# Minibinder substitutions against a Dokdonella nuclear transport factor 2 family protein

A loop tryptophan was the landmark of this site on the target, a nuclear transport factor 2 family protein from Dokdonella. Nearby lay a helix bearing arginines, leucines and alanines, and several hydrophobic strand residues. Nothing here was measured: all structures and outcomes were computed.

Target sequence: MAFVLLSTLAACARVPDAKAIRSTIQAMAAAAEARRTGEVLDHVAADFTGNGGEFDRSALERLLRARVLAAQSLGVSIGDVEVELDGSRAIARFDVTLTDGSGRWLPDRRAVLRMTTGWRREGRGWLCYNANWAQR

Starting 72-residue minibinder: SRARELVIDLGGLPFYLLIIGPDGDPEERRRKAEEYDRRLAELLEVVRRTPVDPEIRDLAEFFAEQARKRNQ

Co-folded model of the target and the binder:
Amino acid sequence: MAFVLLSTLAACARVPDAKAIRSTIQAMAAAAEARRTGEVLDHVAADFTGNGGEFDRSALERLLRARVLAAQSLGVSIGDVEVELDGSRAIARFDVTLTDGSGRWLPDRRAVLRMTTGWRREGRGWLCYNANWAQR
Amino acid sequence: SRARELVIDLGGLPFYLLIIGPDGDPEERRRKAEEYDRRLAELLEVVRRTPVDPEIRDLAEFFAEQARKRNQ
């Protein structure tokens, strides 16, 4: 009984969907800060679109690779992540604070982006298929 | 390398593009877009005059195409 209950509770504790999405966002932020482009893109769907279709996954990859080529660091901090689950899909909303001690990347050395991101379950993980952002 | 230095000197244009998105203030959006277009034009001119890493040239051309689409 104890082993069955623990297994059942673990399945019920799959509320980890929201926690899994939050953890994925934190991992992507850490990978972006570390300039590990592949690790960011591993969480991005092949059909990803951003900012009303201005960007796709290839465009995002090019932007991330440009940062690697520049070999400059930019601090990436994620605010509180609000997750709305709907079956195999979710919306996550959060602020990203970008900091630039060098002053080379950001005109004001700091920028805050409000992110609205769309997610879908694929296998055991979650992929971002849509993102829209605006500077606060 | 000099090509990497030029990208840095132009304020990390790829990340400047990343943070310029639709916002609610049309005048602020217009000012940011104009500043971006100016920086992009400076980058492209430097890239054209300077032997650069092909990836840097490809990125500059990609962002120039994105800017043309915005300004049509």
């Amino acid at each position: 009984m104890a082993f069955v209950l623990l297994s059942t509770l673990a399945a019920c504790a799959r509320v980890p969907d929201a926690k899994a999405i939050r953890s994925t966002i934190q991992a992507m932020a850490a990978a972006a800060e570390a300039r590990r482009t592949g690790e960011v893109l591993d969480h991005v769907a092949a059909d990803f679109t951003g900012n009303g279709g201005e960007f796709d996954r290839s465009a995002l990859e090019r932007l991330l690779r440009a940062r690697v080529l520049a070999a400059q660091s930019l601090g990436v901090s994620i605010g509180d992540v609000e997750v709305e689950l709907d079956g195999s899909r979710a919306i996550a909303r959060f602020d990203v604070t970008l900091t630039d001690g060098s002053g080379r990347w950001l005109p004001d050395r700091r920028a805050v982006l409000r992110m609205t991101t769309g997610w879908r379950r694929e296998g055991r993980g979650w992929l971002c298929y849509n993102a829209n952002w605006a500077q606060r | 390398s000099r090509a990497r230095e030029l990208v840095i000197d132009l304020g990390g244009l790829p990340f400047y593009l990343l943070i310029i998105g639709p916002d609610g203030d049309p005048e602020e959006r217009r000012r940011k877009a104009e500043e971006y277009d100016r920086r992009l034009a400076e980058l492209l001119e430097v890239v054209r005059r300077t032997p650069v890493d092909p990836e840097i040239r490809d990125l500059a051309e990609f962002f120039a195409e994105q800017a043309r689409k915005r300004n049509q």

The binder met the target mainly through its first and third helices. Each mutant was built from, and compared with, the best design so far, called the current lead.

## p.Ile8Leu/p.Ile19Leu

Introduced into the binder, p.Ile8Leu/p.Ile19Leu conserved the predicted affinity. In helix 1, Leu8 still lay against target Ala70 and Arg104 and added Gln72, while Leu19 kept target Leu113 but lost Leu106. The binder shifted, giving up the backbone hydrogen bond from its Gly12 to target Arg104 and gaining a salt bridge from its Asp58 to target Arg62. These trades may have cancelled out, and the starting design stayed the lead.

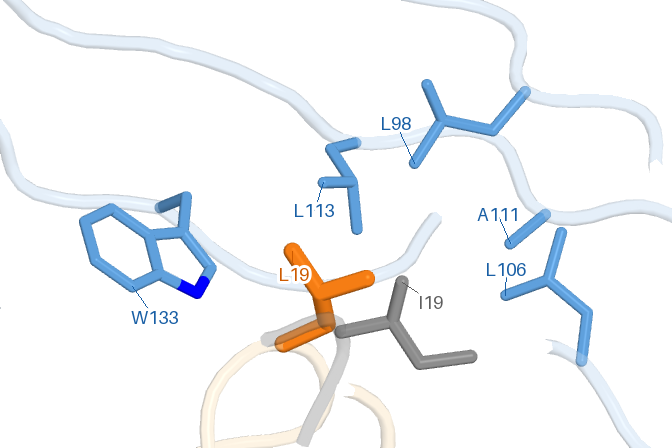
Binder p.Ile19Leu near target Leu106 and Leu113, with the old side chain gray, the new one orange and target residues blue. Each close-up shows one of several predicted models, with close polar atoms joined by dashes; the text counts only contacts that most of the models share.

## p.Leu18Gln/p.Gly21Pro

The takeaway for p.Leu18Gln/p.Gly21Pro was that predicted binding deteriorated. Binder Leu18 had rested against target Leu63 and Trp133, with a backbone hydrogen bond to the latter, whereas the binder's loop residue Gly21 only grazed the surface. The mutant could not be placed reliably. A polar amide in a greasy patch or a stiffened loop could have been responsible.

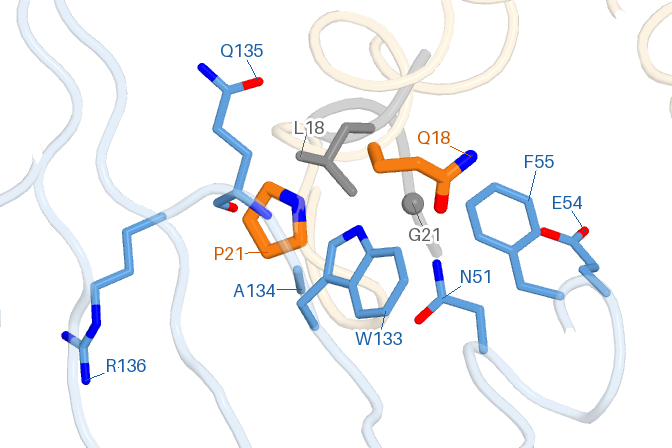
Binder p.Leu18Gln/p.Gly21Pro overlaid on the earlier pose, near target Asn51, Phe55 and Trp133.

## p.Phe15Met/p.Pro22Leu

Modelled engagement of the target by p.Phe15Met/p.Pro22Leu persisted essentially unchanged. Binder Phe15 had contacted target Arg67, Leu74 and Trp105, while methionine reached Leu63 instead. In the binder's loop, Leu22 lost proline's contact with target Asn51. The pose moved and shed backbone hydrogen bonds, but binder Asp58 again paired with target Arg62, perhaps compensating. Neither substitution was kept.

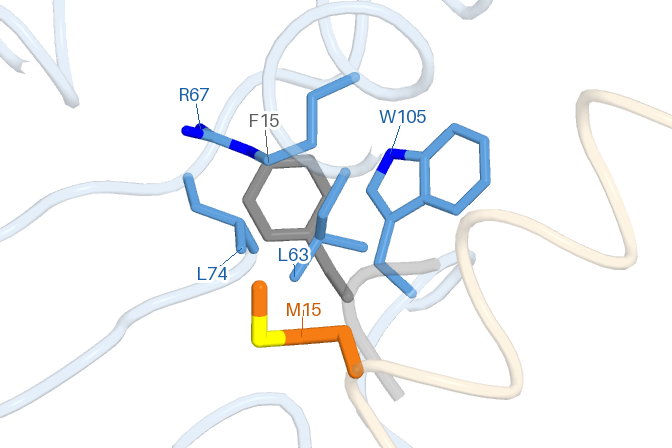
Binder p.Phe15Met among target Leu63, Arg67, Leu74 and Trp105.

## p.Ile19Trp/p.Phe62Trp

The computed binding call for p.Ile19Trp/p.Phe62Trp was no real change. Binder Trp19 found no stable partner where isoleucine had met target Leu106 and Leu113. In helix 3, Trp62 covered target Ala59 and Arg62 as phenylalanine had. Helix 1 exchanged contacts around target Trp105 and Pro107 as the binder resettled, and the current lead stood.

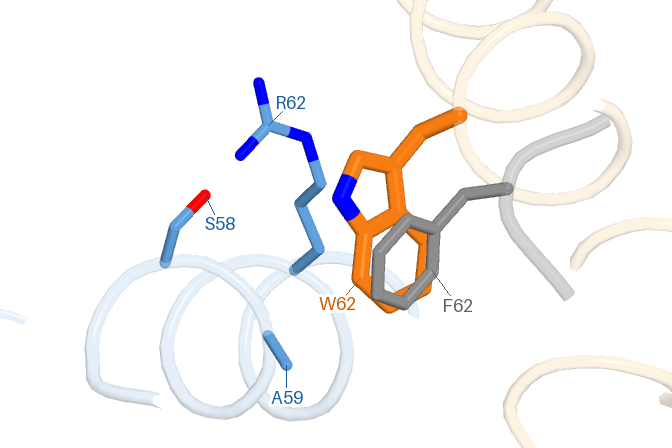
Binder p.Phe62Trp beside target Ser58, Ala59 and Arg62.

## p.Arg4Met/p.Ile56Ala

Putting p.Arg4Met/p.Ile56Ala into the binder compromised its predicted affinity. Binder Arg4 had leaned on target Leu69 and hydrogen-bonded to its backbone, and Ile56 in helix 3 had brushed the same leucine. Methionine's side chain cannot donate that bond, and alanine might have loosened the binder's own packing, but no dependable pose emerged to support either idea.

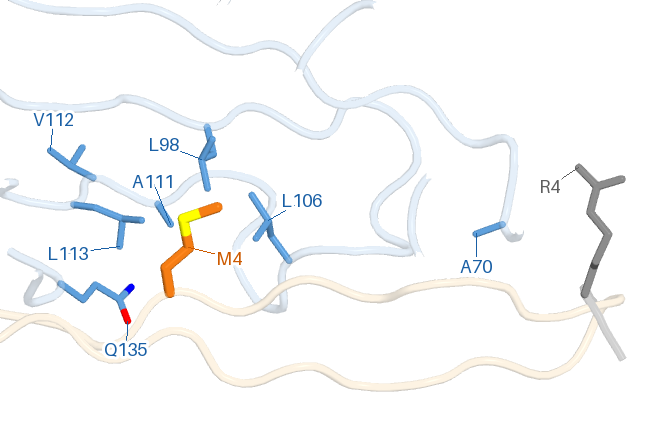
Binder p.Arg4Met overlaid on the earlier pose, with target Ala70, Leu98, Leu106 and Leu113 drawn.

## p.Arg4His/p.Arg39Trp

For p.Arg4His/p.Arg39Trp, the takeaway was that predicted binding held about steady. Histidine replaced the binder arginine at target Leu69, while Arg39 in helix 2 had only skimmed target Pro107. The mutant's placement was uncertain, so contacts could not explain the tolerance. It was not adopted, but it cautioned against calling Arg4 indispensable.

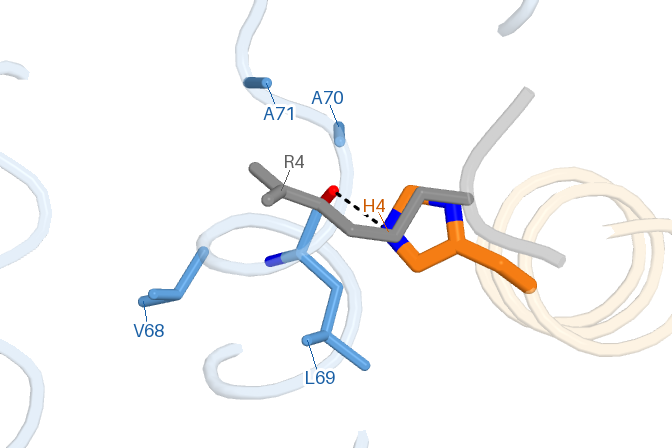
Binder p.Arg4His near target Val68, Leu69 and Ala70.

## p.Arg4Asn/p.Leu59Lys

Predicted engagement by p.Arg4Asn/p.Leu59Lys waned. Besides shortening binder residue 4, this mutant replaced a helix 3 leucine that had nestled against target Arg62 and Ala66. A lysine there would bring positive charge toward an arginine-rich helix. Repulsion was plausible, though no trustworthy pose was found and the two substitutions were not separated.

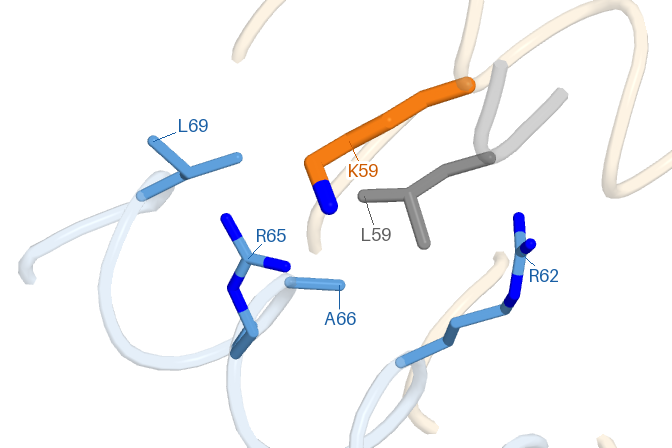
Binder p.Leu59Lys overlaid on the earlier pose, facing target Arg62, Arg65 and Ala66.

## p.Tyr16Val/p.Leu17Phe

The binding call for p.Tyr16Val/p.Leu17Phe was a predicted loss. In helix 1, Tyr16 had lain against target Pro107 and Leu17 against target Phe55. Aromatic rings sit well on proline, and valine both removes the ring and is less comfortable in a helix. That, or crowding by the new phenylalanine, may have mattered, but the mutant's position was unresolved.

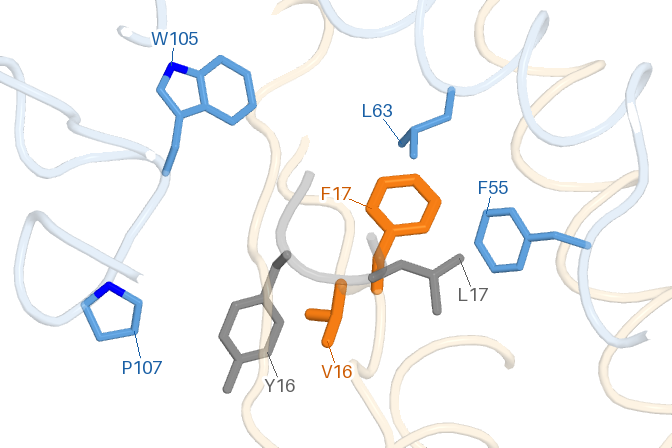
Binder p.Tyr16Val/p.Leu17Phe with target Phe55, Trp105 and Pro107.

## p.Ile19Val/p.Phe62Trp

Introduced together, p.Ile19Val/p.Phe62Trp improved the predicted affinity, and this mutant became the current lead. Binder Val19 kept target Leu113 but no longer reached Leu106, and binder Trp62 retained target Ala59 and Arg62, so the contacts did not explain the gain. The earlier p.Ile19Trp/p.Phe62Trp mutant differed only at position 19, suggesting that compact valine suited that spot better than tryptophan did.

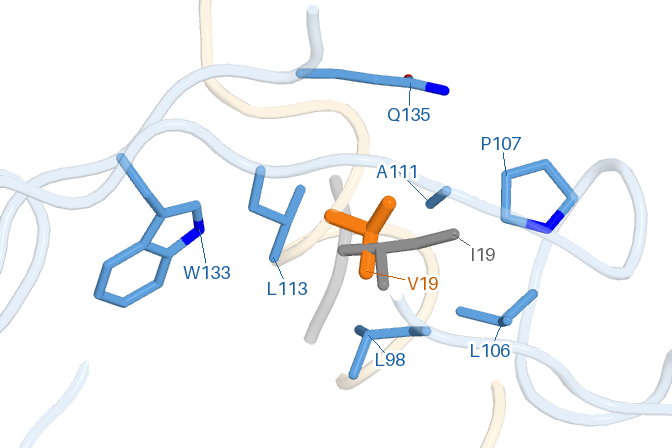
Binder p.Ile19Val near target Leu106, Leu113 and Trp133.

## p.Val19Tyr/p.Glu55Ser

The upshot of p.Val19Tyr/p.Glu55Ser was that modelled binding deteriorated. Tyrosine put a large ring where binder Val19 had met target Leu113, and serine removed the helix 3 charge that had paired with target Arg65. No reliable pose resulted. Because a bulky tryptophan had been tolerated at position 19, the missing salt bridge was a reasonable but unproven suspect.

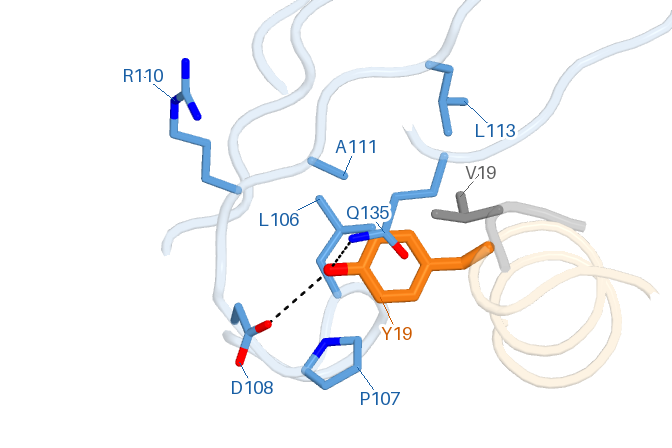
Binder p.Val19Tyr near target Leu106, Ala111 and Leu113.

## p.Gly12Tyr/p.Trp62Glu

Target engagement by p.Gly12Tyr/p.Trp62Glu was predicted to stay about the same. Where binder Gly12 had made only glancing contact, tyrosine lay on target Trp105 and hydrogen-bonded to its backbone. Binder Glu62 lost target Ala59, kept Arg62 and formed a salt bridge with Arg65. The new interactions may have offset the lost ring, and the current lead was retained.

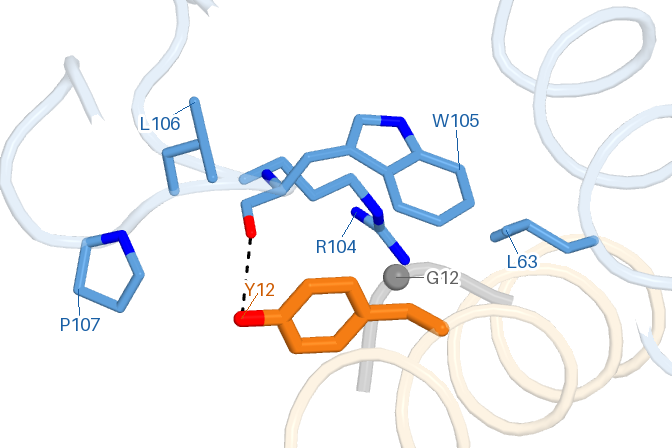
Binder p.Gly12Tyr beside target Arg104, Trp105 and Leu106.

## p.Leu18Phe/p.Val19Ala

For p.Leu18Phe/p.Val19Ala, the predicted binding call was no appreciable change. Binder Leu18 had contacted target Phe55 and Trp133, and binder Val19 target Leu113, yet neither replacement held a consistent contact. Binder Glu5 gained a backbone hydrogen bond to target Arg104, which hardly accounted for so mild a result. The pair was not carried forward.

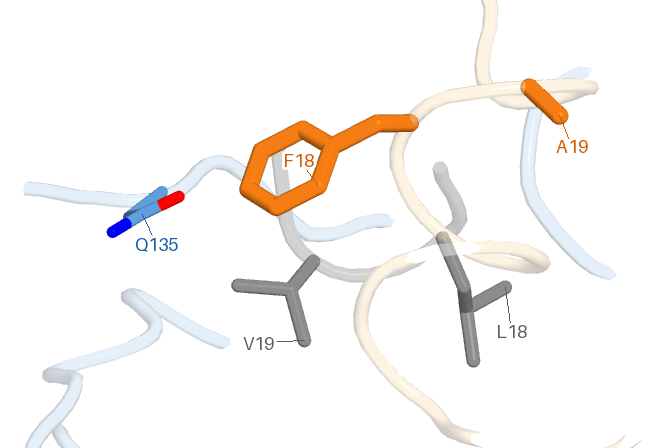
Binder p.Leu18Phe/p.Val19Ala near target Gln135, with the old binder superimposed on the new pose.

## p.Pro14Leu/p.Trp62Phe

Built into the binder, p.Pro14Leu/p.Trp62Phe greatly improved the predicted affinity and gave a new current lead. Binder Pro14 had lacked a stable contact in the previous lead, whereas leucine reached target Leu63. The restored binder Phe62 touched target Ser58 as well as Ala59 and Arg62. Binder Val19 took over from Leu18 both the packing and the backbone hydrogen bond at target Trp133, and binder Ile20 gained target Leu106.

Proline lacks the amide hydrogen that a regular helix needs, so replacing it may have let helix 1 seat itself better. Still, p.Pro14Leu was never tested alone and could not take sole credit.

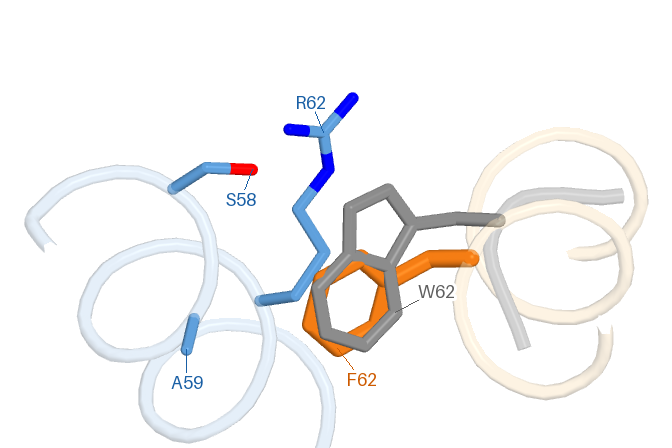
Binder p.Trp62Phe against target Ser58, Ala59 and Arg62.

## p.Leu18Tyr/p.Phe62Trp

The takeaway for p.Leu18Tyr/p.Phe62Trp was that predicted binding improved, and both substitutions entered the current lead. Binder Tyr18 kept target Phe55 and added Ala59. Binder Trp62 still covered target Ala59 and Arg62 and now hydrogen-bonded to Ser58, something an indole can do and a phenyl ring cannot. Binder Val7 and Phe15 also picked up target Ala66 and Leu74, respectively. The small target Ala59 probably left room for both rings, though their separate contributions were unknown.

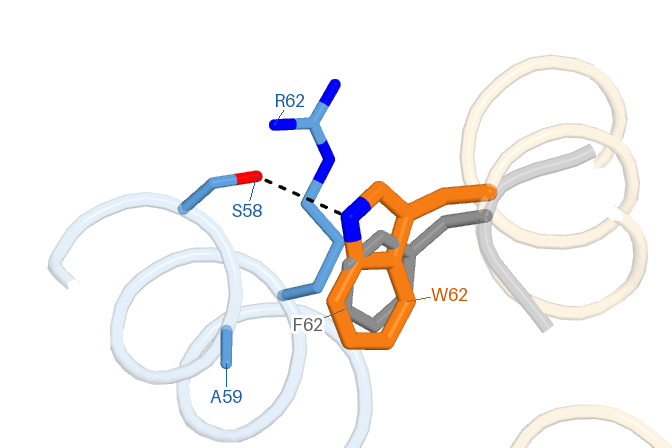
Binder p.Phe62Trp with target Ser58, Ala59 and Arg62.

## p.Ile8Glu/p.Phe63Trp

Modelled engagement by p.Ile8Glu/p.Phe63Trp waned sharply. Binder Glu8 lost target Leu69 but hydrogen-bonded to the backbone of Ala71, and Trp63 in helix 3 settled on target Ala66. Elsewhere, binder Glu5 lost its salt bridge to target Arg104, binder Tyr18 left target Phe55, and binder Trp62 lost its bond to target Ser58. A charge in a largely nonpolar spot, or extra bulk on helix 3, may have disturbed the wider interface.

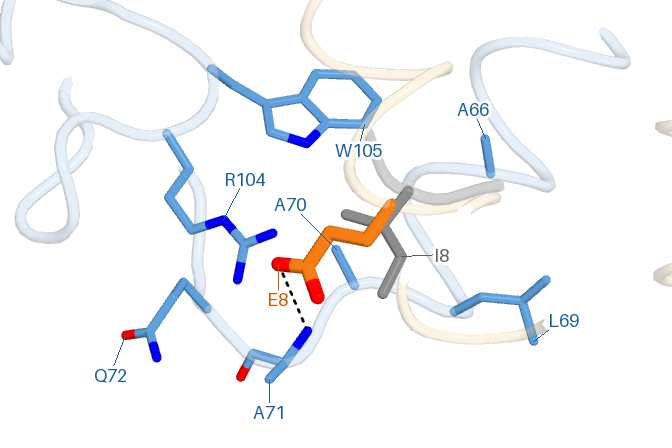
Binder p.Ile8Glu among target Leu69, Ala70, Ala71 and Arg104.

## p.Arg4Ile/p.Phe15Ile

The computed binding call for p.Arg4Ile/p.Phe15Ile was a large loss. Binder Ile4 scarcely reached target Leu69 and made no hydrogen bond to it. Binder Phe15 had by now been surrounded by target Leu63, Leu74, Leu98, Trp105 and Leu106, of which isoleucine kept only Trp105. An underfilled pocket was a plausible contributor. Methionine had been tolerated at position 15, but in the starting design, where the ring was less enclosed.

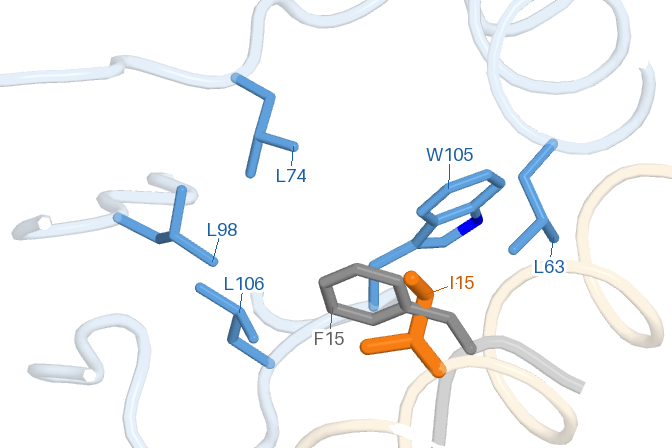
Binder p.Phe15Ile amid target Leu63, Leu74, Leu98, Trp105 and Leu106.

## p.Gly11Asp/p.Trp62Lys

Introduced into the binder, p.Gly11Asp/p.Trp62Lys severely compromised the predicted affinity. In helix 1, Asp11 pressed on target Ala66, where glycine had just skirted Leu63, Ala66 and Trp105. Binder Lys62 gave up target Ser58 and Ala59 and brought its positive charge near Arg65. Salt bridges from binder Glu5 and Asp58 vanished, as did the backbone hydrogen bond from binder Ile8 to target Trp105. Both repulsion and an acid against a nonpolar surface could have contributed.

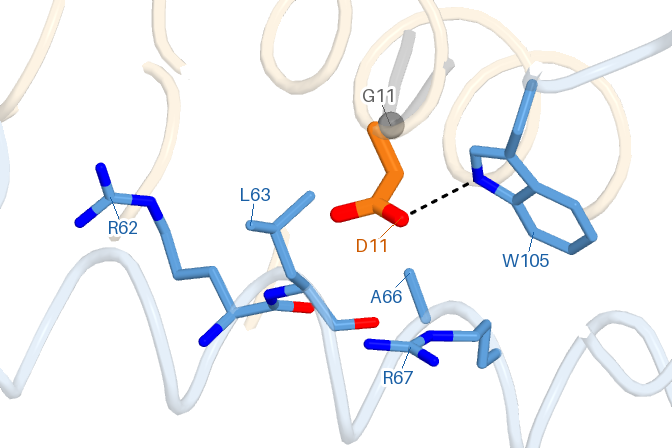
Binder p.Gly11Asp near target Leu63, Ala66 and Trp105.

## The final design: p.Pro14Leu/p.Leu18Tyr/p.Ile19Val/p.Phe62Trp

The best design overall was the lead produced by p.Leu18Tyr/p.Phe62Trp, which also carried Leu14 and Val19. It was predicted to bind far better than the start, and its interface was modelled with confidence.

Final sequence: SRARELVIDLGGLLFYLYVIGPDGDPEERRRKAEEYDRRLAELLEVVRRTPVDPEIRDLAEWFAEQARKRNQ

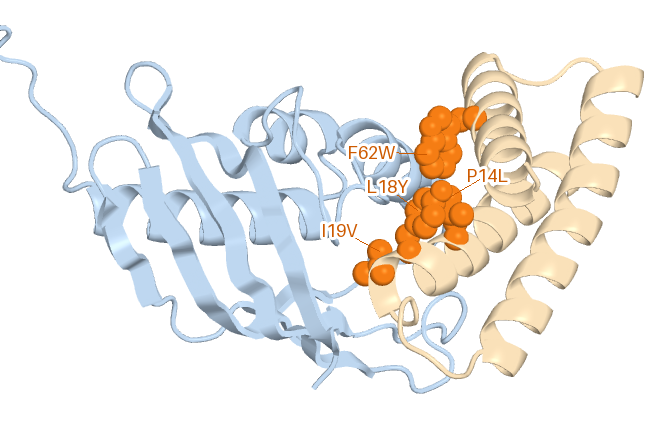
The whole final complex, with the target pale blue, the binder pale orange and side chains that differ from the start as orange spheres.

## What this target wanted from a binder

The predictions favored a hydrophobic face on helix 1, with Phe15 in the leucine-lined pocket beside target Trp105, and aliphatic Val7 and Ile8 at target Leu69. Further along, they favored leucine over proline at 14, tyrosine at 18 against target Phe55, compact valine at 19 on target Trp133, and Ile20 on target Leu106. At the polar edge, binder Arg4 bonded to the backbone of target Leu69, while binder Glu5 and Asp9 paired with target Arg104.

On helix 3, the favored arrangement was acidic Glu55 and Asp58 and nonpolar Leu59 facing the target's Arg62 and Arg65, plus an aromatic ring at binder position 62 over target Ala59. Since substitutions came in pairs, the warnings were tentative, but the predictions argued against lysine at binder positions 59 or 62, acids at 8 or 11, glutamine at 18, removing the acid at 55, and shrinking Phe15 once it filled its pocket.